Mutations in a minibinder against HrpB1

The binder covers a mostly helical surface of HrpB1, a type III secretion protein from Burkholderiaceae. Nonpolar side chains fill the middle of this surface, with an arginine at one edge and several aspartates at another. All structures and binding outcomes here are computational predictions, and none has been measured.

Target sequence: MHRSGGTSANRAASDAALPAHPSYAQCRDEVVGMLLKIFSLGLKDAPREDLEDILLALRVLRRDALALELGEVRLRIRETDWIGAVRLLKRLESVDKSNAASIALLAGCLFKLQDDEWRRYVANLLGDGANGAALALVSRFIETSETVRHLPNGPAVDDLRTRIADVLRTGGMSTY

Starting binder, 64 residues: MKKFKIKKDQSKEELILQLAEYFEKNGVPDGQDFLKGIYFVFKNSSLATVKTIVKIAVRYVEEQ

Predicted starting complex, target first:
Amino acid sequence: MHRSGGTSANRAASDAALPAHPSYAQCRDEVVGMLLKIFSLGLKDAPREDLEDILLALRVLRRDALALELGEVRLRIRETDWIGAVRLLKRLESVDKSNAASIALLAGCLFKLQDDEWRRYVANLLGDGANGAALALVSRFIETSETVRHLPNGPAVDDLRTRIADVLRTGGMSTY
Amino acid sequence: MKKFKIKKDQSKEELILQLAEYFEKNGVPDGQDFLKGIYFVFKNSSLATVKTIVKIAVRYVEEQ
Repeated sequence: MHRSGGTSANRAASDAALPAHPSYAQCRDEVVGMLLKIFSLGLKDAPREDLEDILLALRVLRRDALALELGEVRLRIRETDWIGAVRLLKRLESVDKSNAASIALLAGCLFKLQDDEWRRYVANLLGDGANGAALALVSRFIETSETVRHLPNGPAVDDLRTRIADVLRTGGMSTY
Repeated sequence: MKKFKIKKDQSKEELILQLAEYFEKNGVPDGQDFLKGIYFVFKNSSLATVKTIVKIAVRYVEEQ
């Protein structure tokens, strides 16, 4: 006779706030992707309450996707809730220190809070070996110059690195 | 040409069915599976929230 492997069969699941419909628990990635695109387009002008409902729907379909957590962060950034965004991003960092997009957003939010810790995260991105998407993302927070917008073919990664390194060195304020 | 219009008296179910026809006529891949997922998830959402999501989905299709 085999032994029962656990005693947890009698416990209620603590995280089962909304049970997923069984046929949608295996929902195709294309459906989730389209909901994420709808969310991303909605960040431009949809009410916060509607965006929160889309995020709730995405949690029913996927419990712990990174894109879902970054969606929550982006909503807080849209609402200028820098402290709330930093709290979420630091939790994400504690789980995965290597995500360049999360590091870029964290640096940007800390810069908006005037928290000098942003410098450490920017230095991390610069040392990481040319993640151009992450550098472009953080530049939207810390770069105010229109010079990058004058480049007709888009900025090269080396140009972005140079400009961001200059901001890091000066802190947006020249050394005397 | 293929305009999508929300009517004043539409229920959530009618609106989602209308979106399904719009997706099919515009060749949206996997549109029926997407709309089944949307309907299941949004059954507890307000009509206002469903209208917002439908408007964004239509805009996405029109900008392709």

The binder meets the target through its second and third helices and the loop before the second. Each mutant is made from the incumbent, the best design so far, and compared with it. Mutations always refer to binder positions.

Mutant 1. Following p.Ala57Gly, predicted binding to the target is essentially unaltered. Ala57, in the third helix, only grazes target Ile38, and glycine stays at the same fringe of the interface. The lost methyl group apparently contributes little there. The starting design remains the incumbent.

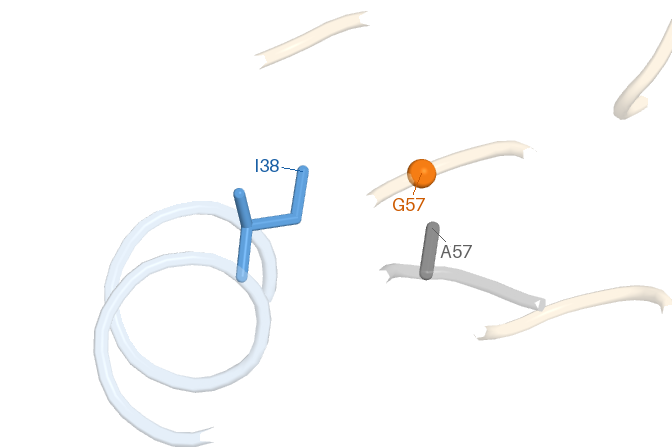
p.Ala57Gly near target Ile38, with the old side chain in gray, the new one in orange and target residues in blue. Each close-up shows one of several predicted models, with close polar atoms joined by dashes; some don't hold up in repeat predictions, and the text doesn't count them.

Mutant 2. Modelling p.Phe40His suggests unchanged binding to the target. Phe40, in the second helix, rests against target Tyr24, and the smaller, more polar histidine ring does the same. Binder Val41 also picks up a contact with target Val60, to no evident benefit. This spot seems to accept either ring, and Phe40 stays.

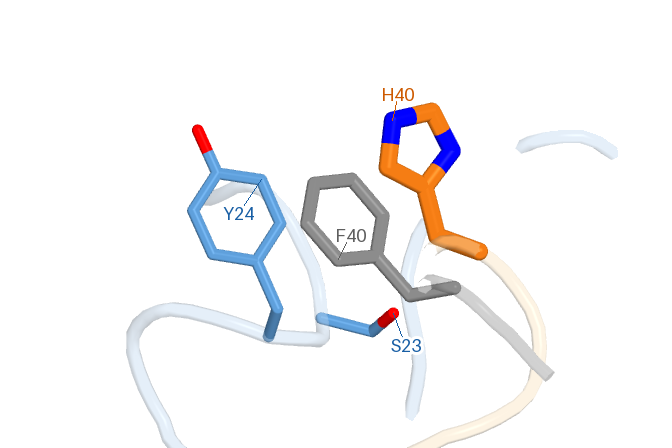
p.Phe40His beside target Ser23 and Tyr24, with the old binder superimposed on the new pose.

Mutant 3. In the p.Thr49Tyr variant, predicted recognition of the target is poorer. Thr49, in the third helix, sits against target Asp50 and Asp53 and hydrogen bonds to both. With tyrosine, the binder can no longer be placed reliably. Tyrosine also has a hydroxyl, but carries it at the far end of a bulky ring, which probably cannot fit where threonine does. The mutation is dropped.

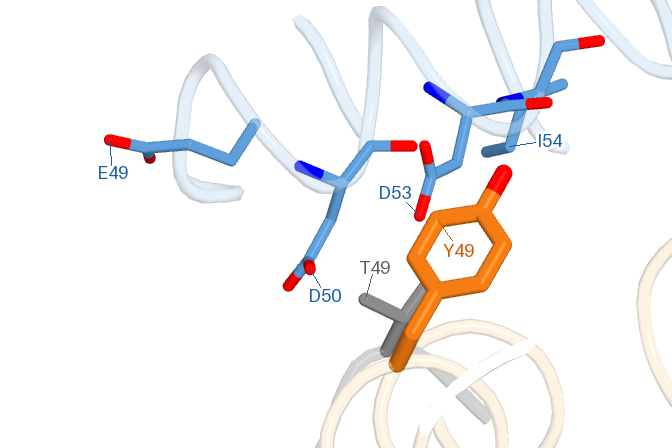
p.Thr49Tyr among target Glu49, Asp50, Asp53 and Ile54, with the variant superimposed on the earlier design's pose.

Mutant 4. The computed outcome of p.Asp30Asn is a complex about as stable as before. Asp30, in the loop before the second helix, forms a salt bridge with target Arg28 but also lies near the like charge of target Glu30. Neutral asparagine makes only glancing contact with either. Losing an attraction and a repulsion together may cancel out, and binder Asp33 is still there to pair with the arginine. Asp30 is retained.

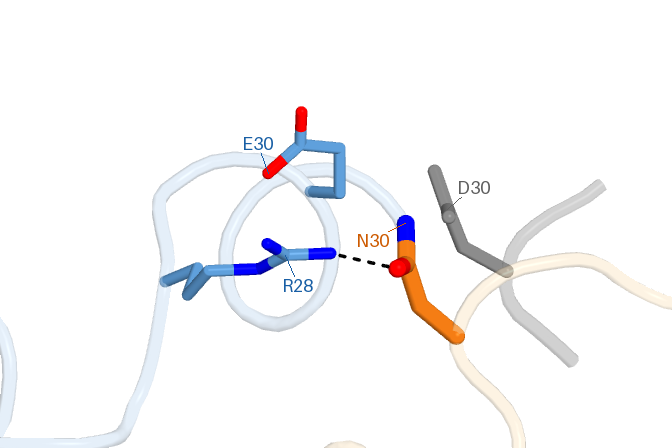
p.Asp30Asn with target Arg28 and Glu30.

Mutant 5. p.Phe34Pro is predicted to weaken binding to the target. Phe34, in the second helix, lies across a nonpolar patch of target Val31, Met34, Leu35 and Ile38. The proline variant has no dependable docked arrangement. Proline removes the aromatic ring, and it also lacks the backbone NH used in helical hydrogen bonding, so either lost packing or a distorted helix could be responsible. The incumbent stands.

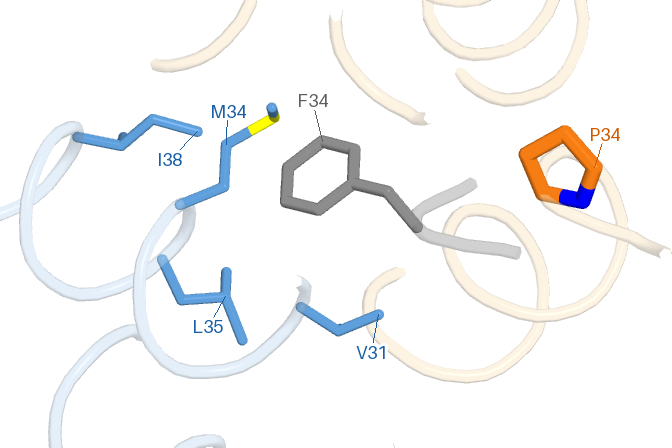
p.Phe34Pro at target Val31, Met34, Leu35 and Ile38, with the variant overlaid on the earlier design's pose.

Mutant 6. After p.Phe34His, computed binding to the target is about the same. The binder shifts, and histidine keeps only the contact with target Val31, giving up Met34, Leu35 and Ile38. The contacts do not explain why this costs so little. The result does suggest that proline's trouble lies more in the backbone than in the loss of phenylalanine's packing. Histidine is not carried forward.

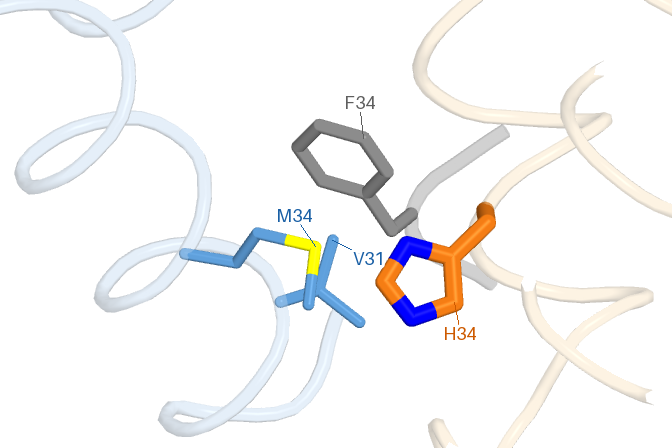
p.Phe34His near target Val31 and Met34, with the old binder overlaid on the new pose.

Mutant 7. Modelling p.Phe40Tyr points to no real change in binding to the target. Tyrosine leans on target Tyr24 just as phenylalanine does, and its added hydroxyl brings no new interaction. Together with the histidine mutant, this suggests that the position is indifferent to ring polarity in this pose. The starting design is still the incumbent.

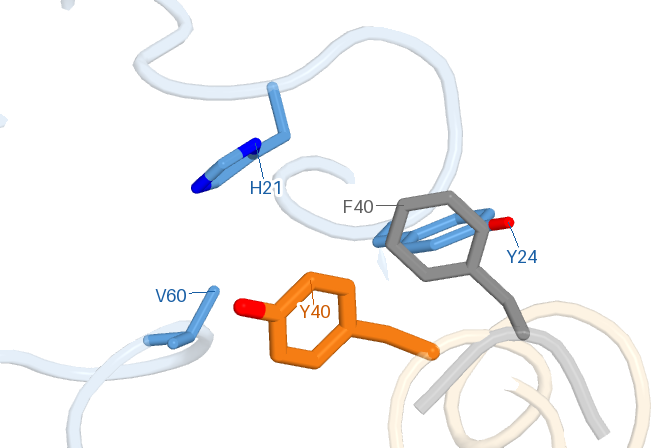
p.Phe40Tyr with target His21, Tyr24 and Val60.

Mutant 8. In the p.Ile56Leu variant, predicted recognition of the target is much better. Ile56, in the third helix, lies against target Ile38. Leucine keeps that contact and extends to target Leu41 and Gly42, while binder Phe40 loses its contact with target Tyr24.

The two side chains have the same atoms, so shape is the likely cause. Leucine branches one carbon farther from the backbone, which may let it fill the hollow that a glycine leaves on the target helix. It is also generally more comfortable in a helix than isoleucine. This mutant becomes the incumbent.

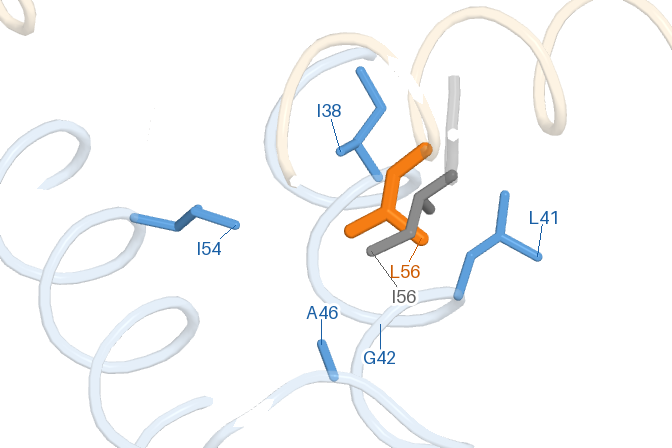
p.Ile56Leu among target Ile38, Leu41, Gly42, Ala46 and Ile54.

Mutant 9. The predicted outcome of p.Leu56Ser is a greatly destabilized complex. Where leucine nestles against target Ile38, Leu41 and Gly42, serine yields no trustworthy placement of the binder. A short polar side chain would leave this greasy hollow largely empty, with few partners for its hydroxyl. Leu56 stays.

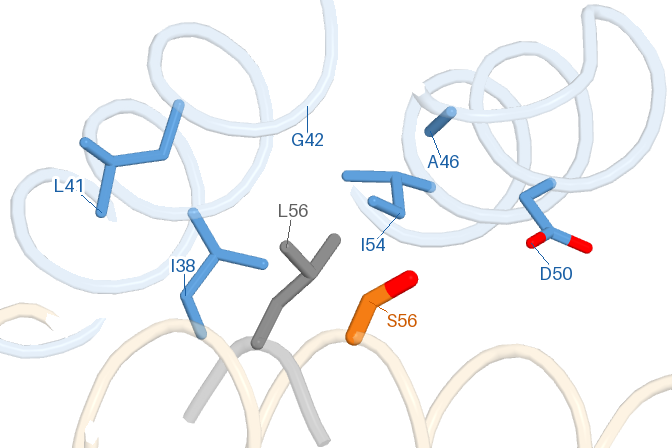
p.Leu56Ser with target Ile38, Leu41, Gly42, Ala46, Asp50 and Ile54.

Mutant 10. p.Leu56Lys is expected to weaken binding to the target severely. Again the binding mode becomes uncertain once the leucine facing target Ile38, Leu41 and Gly42 is gone. Lysine has the length that serine lacks, but it is unbranched and brings a charge into nonpolar surroundings. Read with the isoleucine and serine results, this implies that the site needs both hydrophobicity and a matching shape. The incumbent is unchanged.

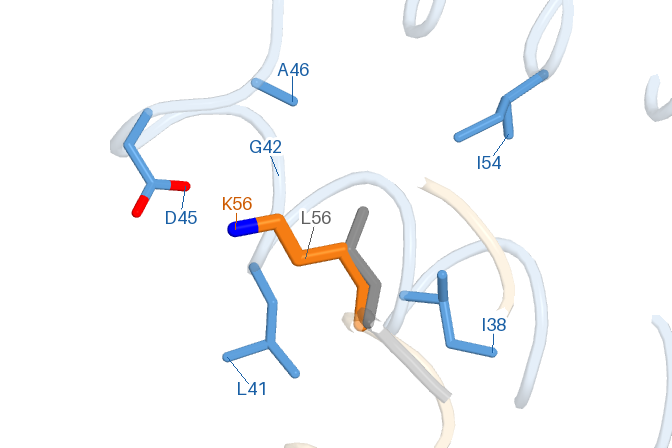
p.Leu56Lys near target Ile38, Leu41, Gly42 and Asp45, with the variant superimposed on the earlier design's pose.

Mutant 11. Following p.Thr49Asp, predicted binding to the target is sharply reduced. Threonine hydrogen bonds to target Asp50 and Asp53, whereas the aspartate variant has no convincing docked position. Aspartate is close to threonine in size, but it replaces a hydrogen bond donor with a negative charge next to the target's carboxylates. Repulsion is the likely explanation, and Thr49 is kept.

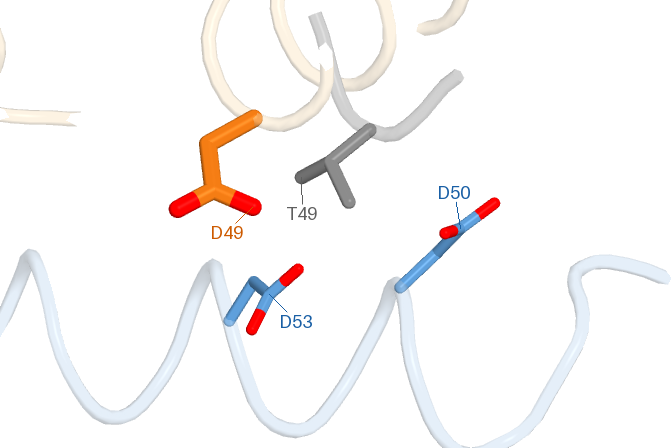
p.Thr49Asp facing target Asp50 and Asp53.

Mutant 12. Modelling p.Phe42Met suggests roughly unchanged binding to the target. In the incumbent, Phe42 of the second helix touches target Asp53, Ile54 and Ala57. Flexible methionine forms no consistent contact with the target, and binder Thr49 loses both its hydrogen bond and its packing with target Asp50. These losses would suggest a penalty, so the contacts do not account for the result, though they may simply be dispensable. Phe42 remains.

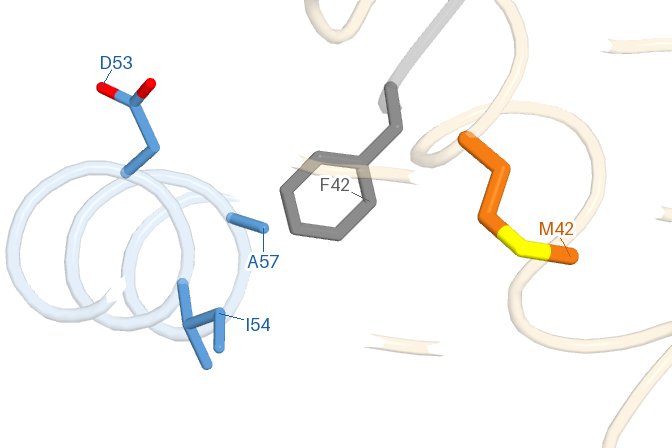
p.Phe42Met with target Asp53, Ile54 and Ala57.

Mutant 13. In the p.Thr52Gln variant, computed recognition of the target is poorer. Thr52, about a helical turn from Thr49, hydrogen bonds to target Asp50. The longer glutamine still touches that aspartate but loses the bond. The binder shifts, and Thr49 also loses its hydrogen bond to target Asp53.

New contacts appear, from binder Phe40 to target Leu56 and Val60 and from binder Val41 to target Asp53, but they evidently do not compensate. The acidic patch seems to suit short hydroxyl side chains held close to the helix. The mutation is discarded.

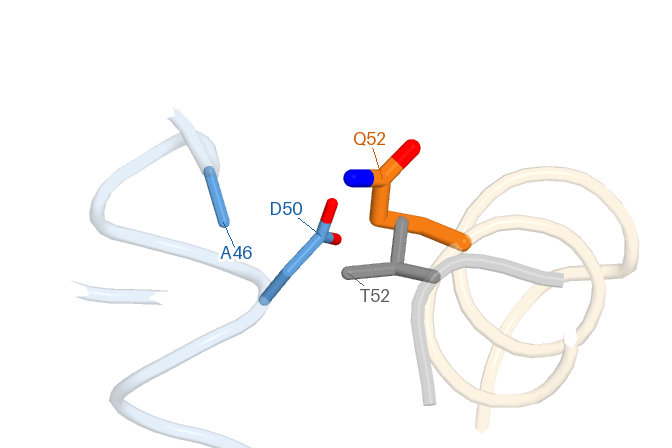
p.Thr52Gln beside target Ala46 and Asp50.

Mutant 14. The modelled outcome of p.Val28His is a less stable complex. Val28, in the loop before the second helix, only brushes target Met34, while histidine presses more fully against it. The added contact does not explain the decline. One possibility is that a larger, more polar side chain disturbs the binder's own loop. Val28 stays.

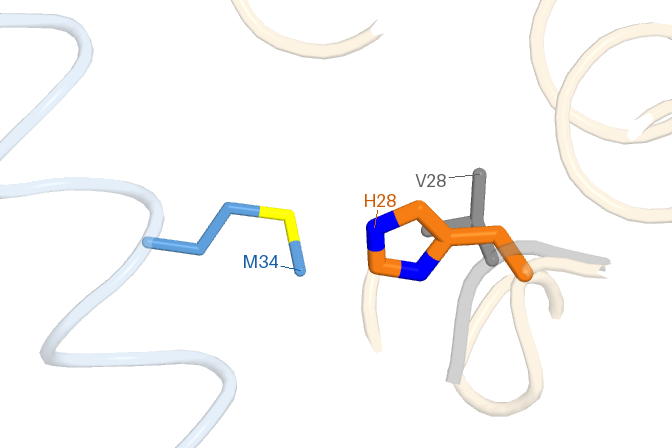
p.Val28His next to target Met34, with the old binder superimposed on the new pose.

Mutant 15. p.Thr49Tyr, now on the Leu56 background, is predicted to weaken binding to the target greatly. As in mutant 3, replacing the threonine that bonds to target Asp50 and Asp53 leaves the binder without a well-defined position. The better fit at binder position 56 does not rescue it, which supports the idea that the ring is too bulky for this site. The incumbent holds.

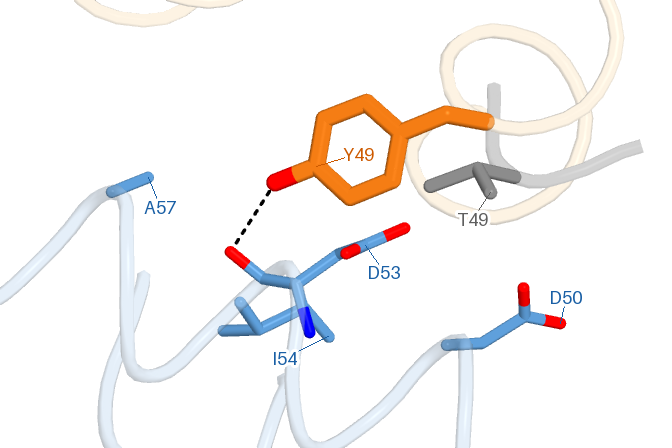
p.Thr49Tyr with target Asp50, Asp53, Ile54 and Ala57.

Mutant 16. Following p.Phe34Leu, predicted binding to the target is enhanced. Leucine keeps phenylalanine's contacts with target Met34, Leu35 and Ile38 but lets go of Val31, and the binder shifts. Binder Phe40 now reaches target Val60 and Leu61, and binder Val41 gains target Leu58. In exchange, binder Phe23 leaves target Met34, and Thr49 loses its bond and packing with target Asp50.

A smaller nonpolar side chain that suits a helix may let the second helix settle more closely along the target. Histidine also shifts the pose, in the starting design, but leaves most of the patch and brings no gain, so staying on the patch may matter as well. This mutant becomes the incumbent.

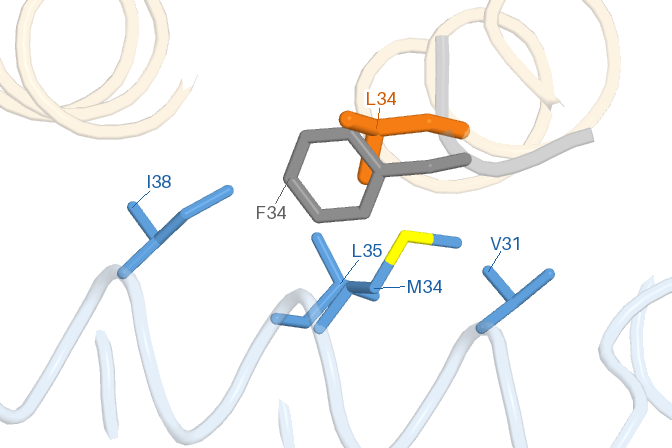
p.Phe34Leu against target Val31, Met34, Leu35 and Ile38.

The best design overall carries p.Ile56Leu and p.Phe34Leu. It is predicted to bind far better than the starting design, and its interface is modelled with confidence.

Final binder: MKKFKIKKDQSKEELILQLAEYFEKNGVPDGQDLLKGIYFVFKNSSLATVKTIVKLAVRYVEEQ

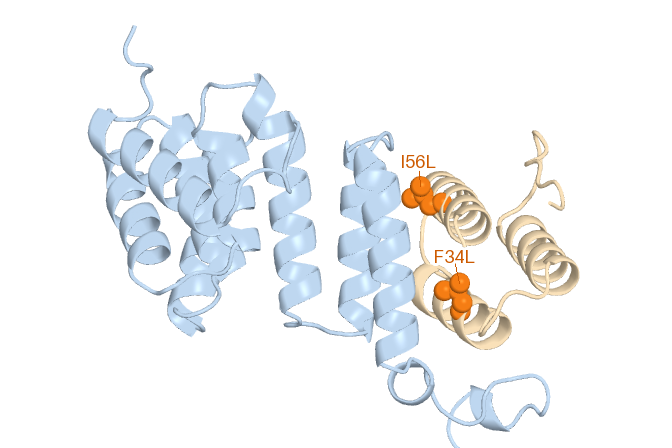
The whole final complex, with the target in pale blue, the binder in pale orange and the side chains that differ from the start as orange spheres.

Against this target, the predictions favor well-fitted nonpolar side chains in the middle of the interface. Leucine at binder position 56 gives the largest gain and, in the final model, lies against target Leu41 and Gly42. Leucine at binder position 34 covers target Met34, Leu35 and Ile38, with binder Tyr60 alongside on target Met34, Lys37 and Ile38. Binder Phe40, Val41, Phe42 and Ile53 together cover the nonpolar stretch from target Ile54 to Leu61. Positions 40 and 42 tolerate the substitutions tried, though only in earlier poses.

At the acidic edge, the predictions favor short, neutral hydrogen bond donors: binder Thr49 for target Asp53 and binder Thr52 for target Asp50. Salt bridges complete the rim, joining binder Asp30 and Asp33 to target Arg28 and binder Arg59 to target Asp45. Of these, only Asp30 is tested, and its charge appears optional.

The predictions disfavor small polar or charged residues at binder position 56, a bulky ring or negative charge at 49, a longer amide at 52, proline at 34 and histidine at 28. Added contact alone is a poor guide, since some mutants gain contacts and are still predicted to bind less well.